Minibinder mutations against the cell shape determination protein CcmA

The starting design was a helical minibinder of 93 residues, modelled with its second and fourth helices against strands and neighbouring loops of CcmA from Bacillota. All structures and outcomes here were computed, and none was confirmed by experiment.

Target sequence, possibly a single domain: MAFGKKKEEVNFEKVETLIGVGTHIQGVISSQGTIRVDGTFSGEIKTQGDLVIGDSGAIEANIEARNVLVAGEIKGNLQVKGKIEITPSGKVIGDIKVKNLIVDEGATFKGSCLMDTGQAKTSAKPNIDEAAK

Starting binder: SFPREIGDRARERMLARLRAAGDPAREERMRLLAEILGSVVSNNVAEFPDAEPHAAAILRIVDDFLDKVPTPRDFNRHLPGMAERIAAYLRSQ

Backbone model:
Amino acid sequence: MAFGKKKEEVNFEKVETLIGVGTHIQGVISSQGTIRVDGTFSGEIKTQGDLVIGDSGAIEANIEARNVLVAGEIKGNLQVKGKIEITPSGKVIGDIKVKNLIVDEGATFKGSCLMDTGQAKTSAKPNIDEAAK
Amino acid sequence: SFPREIGDRARERMLARLRAAGDPAREERMRLLAEILGSVVSNNVAEFPDAEPHAAAILRIVDDFLDKVPTPRDFNRHLPGMAERIAAYLRSQ
Repeated sequence: MAFGKKKEEVNFEKVETLIGVGTHIQGVISSQGTIRVDGTFSGEIKTQGDLVIGDSGAIEANIEARNVLVAGEIKGNLQVKGKIEITPSGKVIGDIKVKNLIVDEGATFKGSCLMDTGQAKTSAKPNIDEAAK
Repeated sequence: SFPREIGDRARERMLARLRAAGDPAREERMRLLAEILGSVVSNNVAEFPDAEPHAAAILRIVDDFLDKVPTPRDFNRHLPGMAERIAAYLRSQ
């Protein structure tokens, strides 16, 4: 498969879960698909797919996702396998682990970022001291 | 700690380059990116307990990155590669 078009953004084509404006949920979401939040959510989100926070959306949660697009507000820690994009209206407060962080002009981010360099963690990492000490 | 110190030094190198360019509006717009740079360097270095002797090499990687980053778009494009170069270098030591 040619990577002729580079990975440009979170794909909205298969939204499996929509939390609409005016909806308020506390709990745990576990999904394999793409989740869009335009309302409020607190708790934990784990998905194999993408997470989209619309400009009206507000999340206070620990998040695990493939890619994340932030046009609204997130408070919490994000563990993202691919890309986080914070749009001009987006705000993230918390700590991020991610392969690619895109911060658009106007975006707000407060916290720390660890770039996931797991590609370089091939079998050439025999150092047991970091795991055992 | 060394990871925080080296992250602060990376951030300051970016800010110094922005000041030297003489465009205060650009410097203001890119301040968040400098903070992110510092955080990325600090956190990625923190994964390697014996990184302090390699400060000069780490900062050289940061400088190479900054040479390619005149705009926020270039920053976004090259940041993952810089983080990977730091990790690859430190792992090889």

On binder helix 2, L32, L33, I36 and V40 covered a hydrophobic stretch made of the target's L101, V103, F109, C113 and M115. R29 formed a salt bridge with target E105, while S39, N43 and N44 hydrogen-bonded to the target backbone at C113 and M115. On helix 4, N76 bonded to the backbone of target V103, L79, P80 and A83 gathered around target M115, and E84 and A87 met target T117. Each mutant was made from, and compared with, the best design so far, called the parent. Mutations always refer to binder residues.

L79F enlarged a helix 4 leucine that rested against target M115. The mutant scored far below the parent. The phenylalanine still reached M115, but contacts changed elsewhere: binder R26 replaced R29 in the salt bridge to target E105, and binder I36 and N76 lost their packing against target V103 and I102, respectively. The ring was probably too bulky to fit without disturbing both helices.

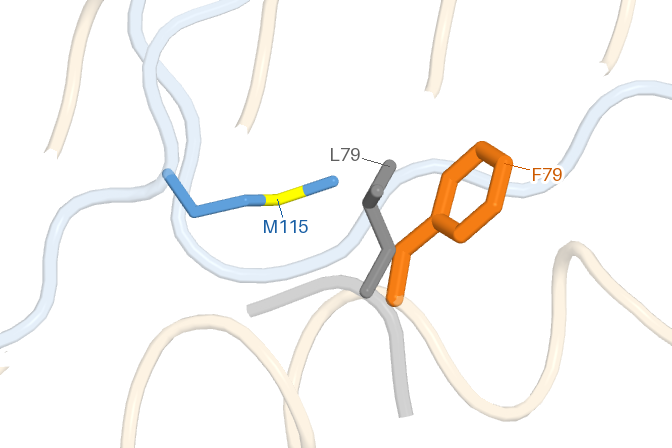
L79F beside target M115, with the old side chain in gray, the new one in orange and target residues in blue. Here and below, any dashes link polar atoms that lie close in one sampled model; the discussion ignores those that don't recur across predictions.

P80Q replaced a helix 4 proline that touched target N100 and M115. This scored above the parent and was carried forward. The glutamine kept the M115 contact and extended to target K99, hydrogen-bonding to its backbone. A longer side chain with an amide donor probably suited this exposed strand backbone, to which proline could donate nothing.

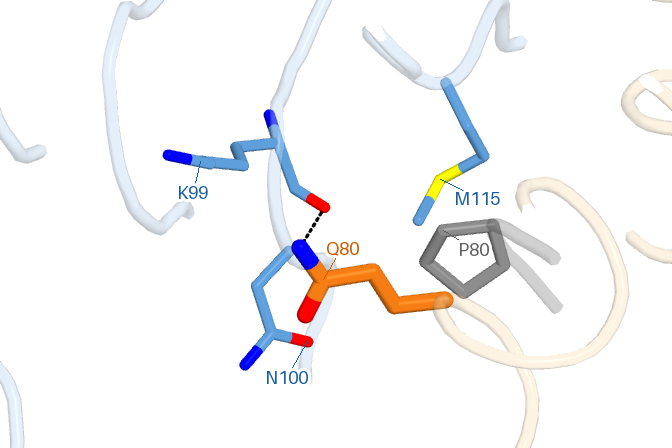
P80Q with target K99, N100 and M115.

G38A+P72V changed a residue each in helices 2 and 4, neither in regular contact with the target. The pair scored about level with the parent and was not kept. A38 stayed clear of the target, while V72 touched target E105. A nonpolar side chain has little to offer a glutamate, which may be why the added contact brought no gain.

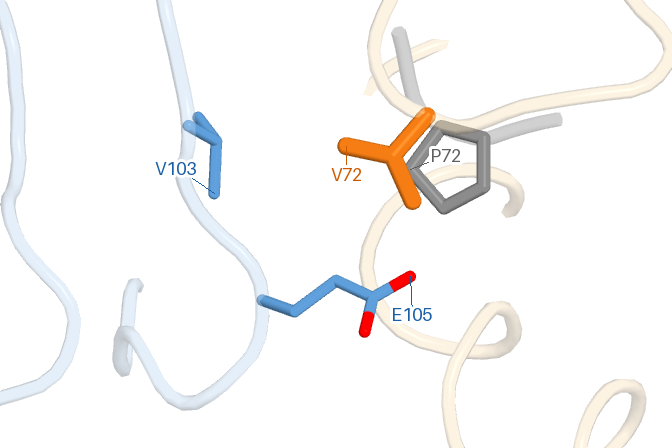
P72V with target V103 and E105.

V40A shortened the helix 2 valine that sat against target C113 and M115. It fell far below the parent. The alanine only grazed those residues, the binder settled in a different position, and binder N44 lost its packing against M115. The valine's two methyl groups likely filled a hydrophobic space that helped seat the helix.

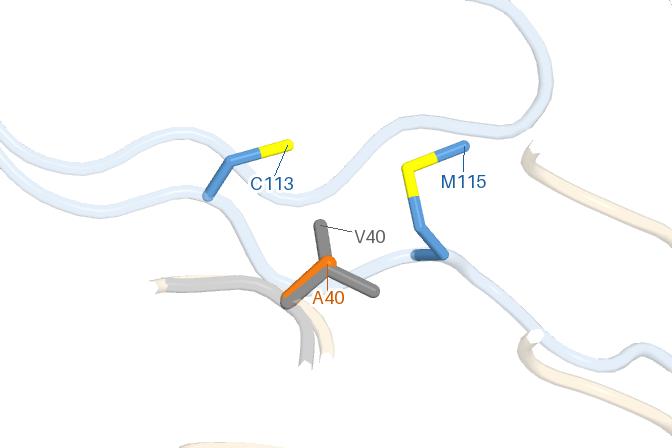
V40A with target C113 and M115, the old binder superimposed on the new pose.

R60S exchanged an arginine in helix 3 that lay away from the interface. The mutant scored below the parent. Serine did not reach the target either, so the contacts do not explain the drop. An effect on the binder's own fold is possible, as serine favors helices less than arginine does.

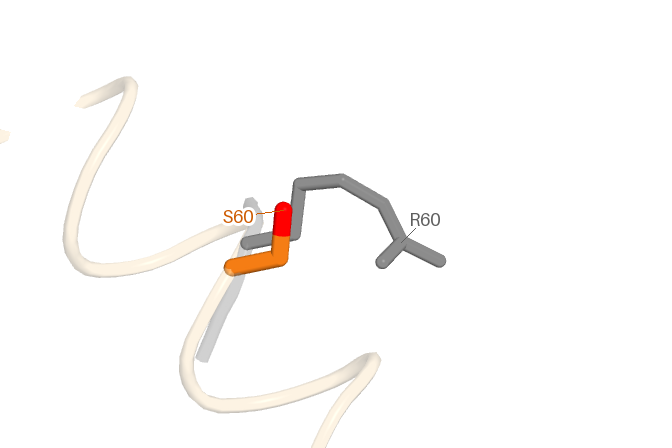
R60S, with no target residue near enough to be drawn.

G38A was then tested alone, at the helix 2 glycine that had no lasting contact with the target. It scored about the same as the parent, which was retained. The alanine also stayed out of the interface, and any help it gave the helix did not show.

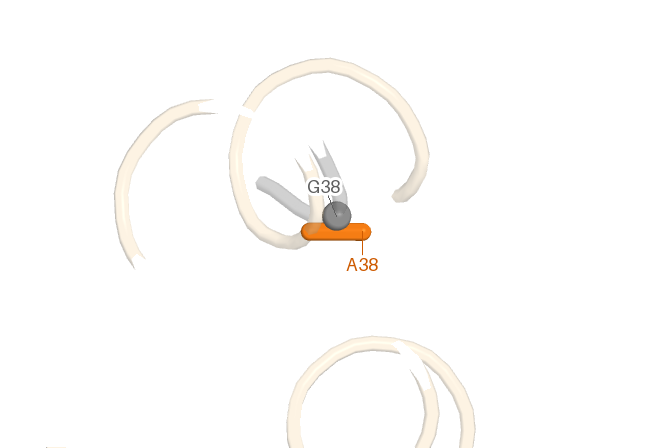
G38A, with no target residue close enough to appear.

N44L+E47L altered two polar residues on helix 2. N44 had touched target M115 and bonded to its backbone, while E47 only brushed target L114. The double mutant came out above the parent, and both mutations were carried forward. The hydrogen bond was gone, and contacts were faint, L44 with target L114, M115 and T117, and L47 with L114. These hardly explain the gain. Leucine may have suited the greasy neighbourhood or favored the helix, but neither mutation was tested alone.

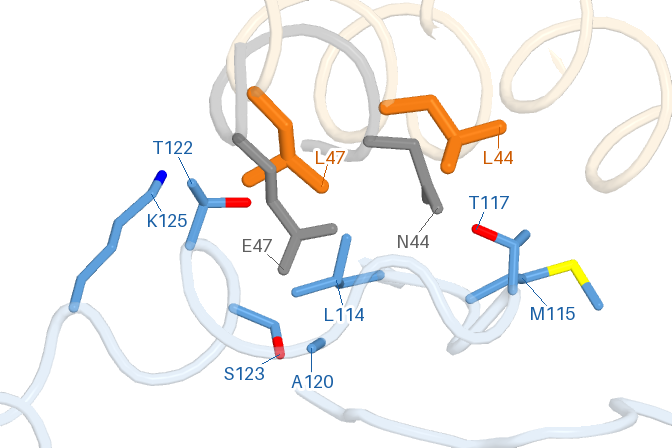
N44L+E47L with nearby target residues including L114, M115 and T117.

L33Y put a tyrosine in place of the helix 2 leucine lying against target V103. It scored above the parent and became the new one. The tyrosine kept the V103 packing and added hydrogen bonds to the backbone of target V103, D104 and E105, although binder I36 lost touch with target L101. A hydrophobic ring tipped with a hydroxyl seemed well matched to this spot, where a strand runs into a loop.

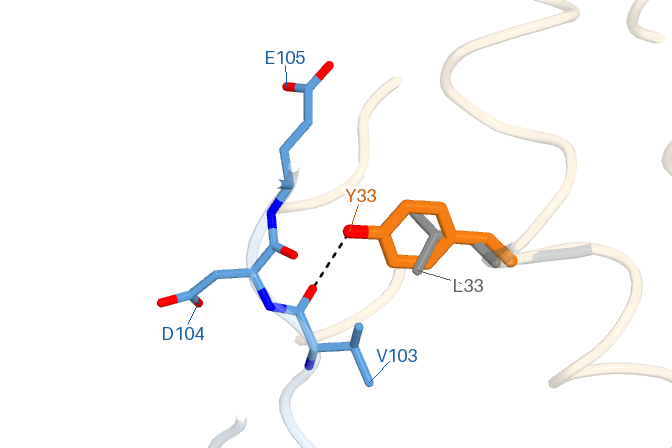
L33Y with target V103, D104 and E105.

E84V removed the charge from a helix 4 residue that touched target T117. The result was roughly level with the parent, and the mutation was left behind. Valine made the same contact, suggesting that the glutamate's charge mattered little there.

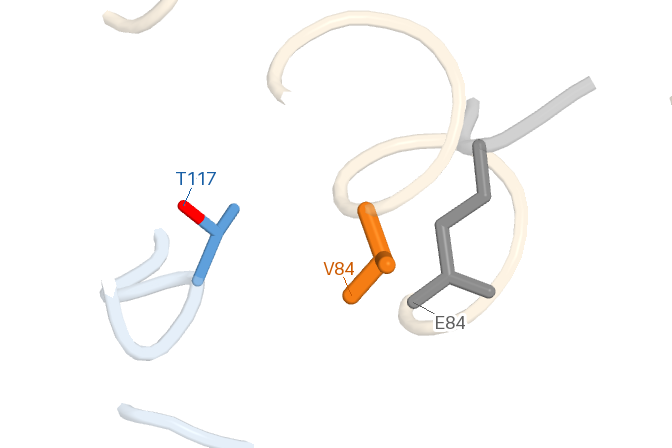
E84V beside target T117.

L79V trimmed the leucine resting against target M115. This mutant roughly matched the parent and was not adopted. Valine still reached M115. Taken with L79F, this suggested that the site accepted a smaller aliphatic side chain much more readily than an aromatic ring.

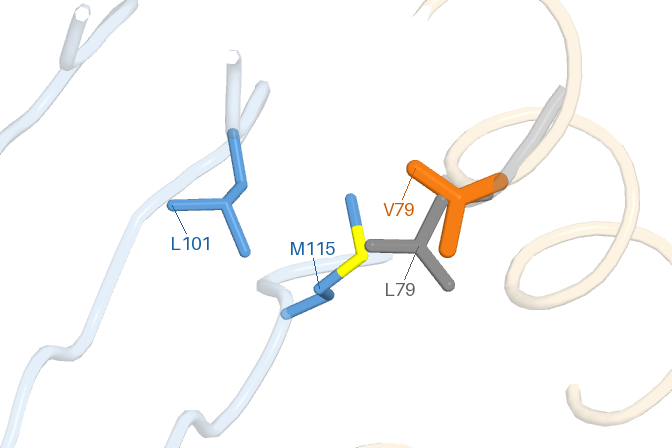
L79V with target L101 and M115.

L47I swapped the helix 2 leucine that skimmed target L114 for its isomer. There was no clear change, so leucine stayed. Isoleucine made no regular contact with the target, and the faint touch it gave up had probably contributed little.

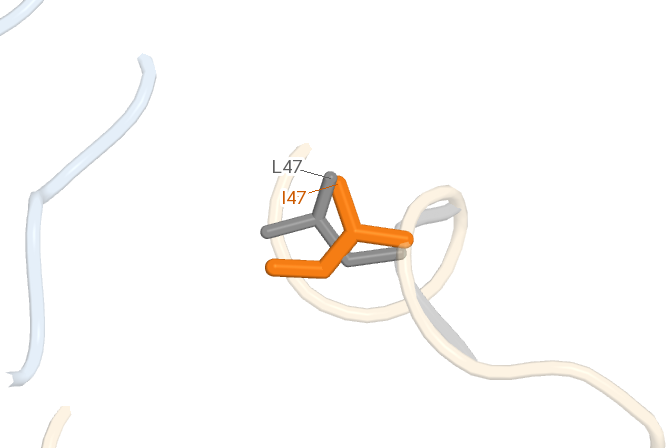
L47I, with the old binder superimposed on the new pose and no target residue near enough to be drawn.

R29K+Y33T changed both the arginine paired with target E105 and the tyrosine bonded to the backbone of target V103, D104 and E105. The mutant landed far below the parent. K29 scarcely reached E105 and formed no salt bridge, T33 fell out of contact, and binder Q80 lost its bond to target K99. New packing appeared, including binder L32 against target T108, but evidently did not compensate. Losing both holds on the loop at once was a plausible cause, though the blame could not be divided between the mutations.

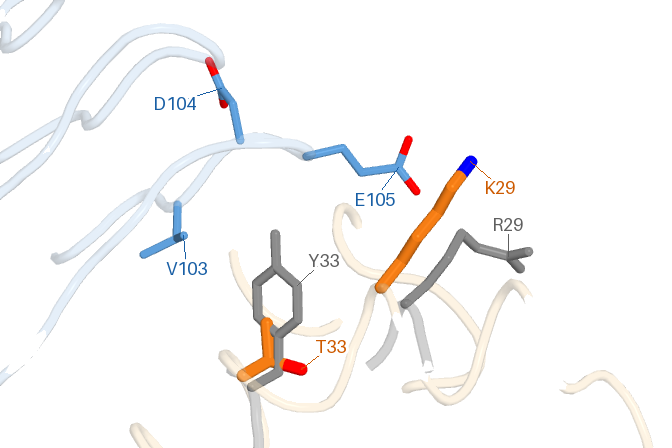
R29K+Y33T with target V103, D104 and E105.

Y33H placed a smaller ring at the same position, where tyrosine had lain against target V103 and bonded to the backbone from V103 to E105. It scored below the parent. Histidine kept the packing and the bond at V103 but not the bonds to D104 and E105, and the bond from binder Q80 to target K99 was lost too. Its shorter reach may have been part of the cost.

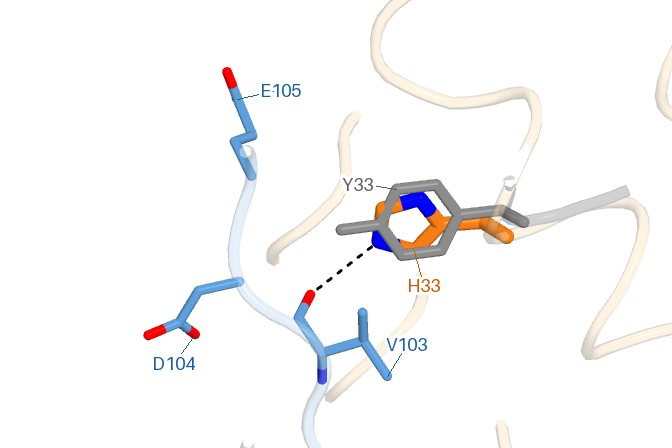
Y33H with target V103, D104 and E105.

A83D introduced a charge at a helix 4 alanine that touched target M115. The score dropped below the parent's. The aspartate stayed against M115 and hydrogen-bonded to target T117, and binder L47 and F48 picked up target A120. The cost of holding a carboxylate against a hydrophobic methionine probably outweighed these additions.

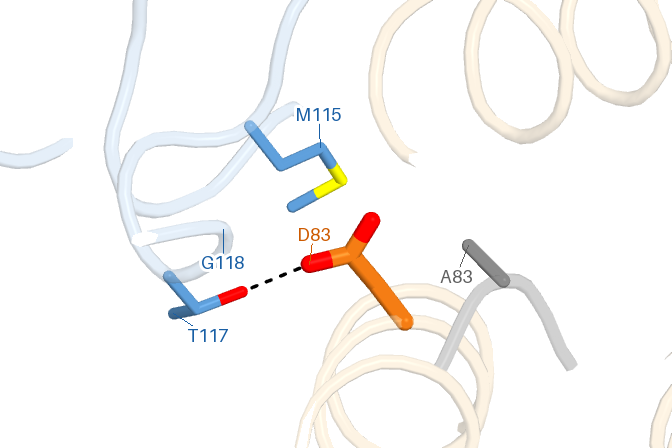
A83D with target M115, T117 and G118.

N43S shortened a helix 2 asparagine that touched target C113 and L114 and bonded to the C113 backbone. The mutant finished about even with the parent and was not kept. Serine retained only the L114 contact, while binder L47 settled more firmly against L114. Either the hydrogen bond was worth little or this packing made up for it.

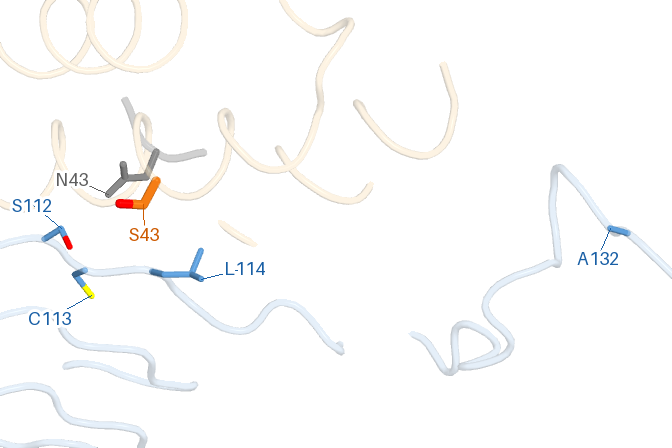
N43S with nearby target residues including S112, C113 and L114.

Y33P+P72V replaced the tyrosine bonded to the backbone of target V103, D104 and E105, along with the helix 4 proline that by now touched E105. It scored about level with the parent, which stayed in place. P33 had no regular target contact, V72 touched E105, binder I36 regained target L101, and binder Q80 lost its bond to target K99. The contacts do not explain why this cost so little, especially as proline usually strains a helix. The valine may have compensated, but it had shown no benefit alongside G38A, so the tyrosine's bonds could not be considered essential.

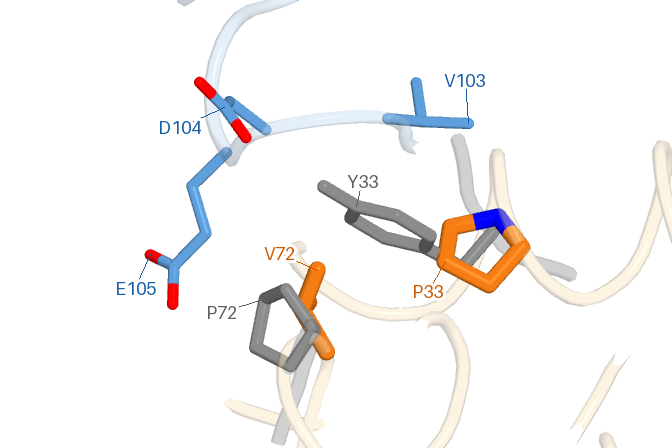
Y33P+P72V with target V103, D104 and E105.

The best design overall carried L33Y+N44L+E47L+P80Q. It scored far above the starting design, and its interface was predicted with confidence.

Final binder: SFPREIGDRARERMLARLRAAGDPAREERMRLYAEILGSVVSNLVALFPDAEPHAAAILRIVDDFLDKVPTPRDFNRHLQGMAERIAAYLRSQ

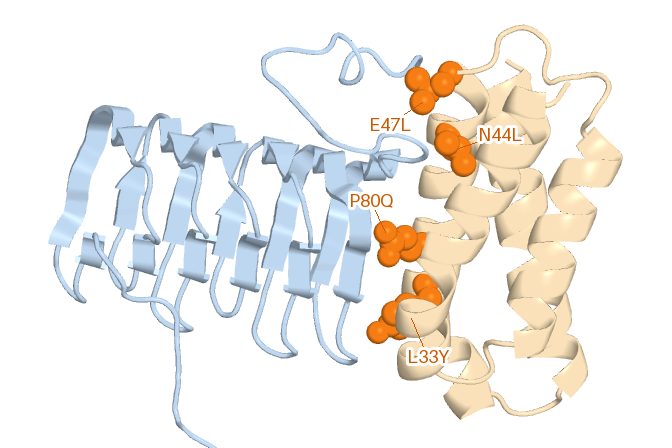
The final complex, with the target in pale blue, the binder in pale orange and the side chains that differ from the start as orange spheres.

For this target, the predictions favored a closely fitted hydrophobic centre with hydrogen bonds to the target backbone around it. Around target C113 and M115, they favored valine over alanine at binder position 40, leucine or valine at 79, and alanine over aspartate at 83. Binder L32 and I36 covered target F109, and S39 and N76 bonded to the backbone in the final design, though none of these was varied. Glutamine at 80 was favored, reaching the backbone of target K99. Near target V103 to E105, the preferred arrangement was tyrosine at 33 with R29 paired to E105, with the caveat that Y33P+P72V did about as well. Leucines at 44 and 47 helped as a pair, while positions 38, 43 and 84 tolerated the substitutions tried. The changes to avoid, by these predictions, were a bulky ring at 79, a gap at 40, a negative charge at 83, histidine at 33, shortening 29 and 33 together, and serine at 60, even though that position lay outside the interface.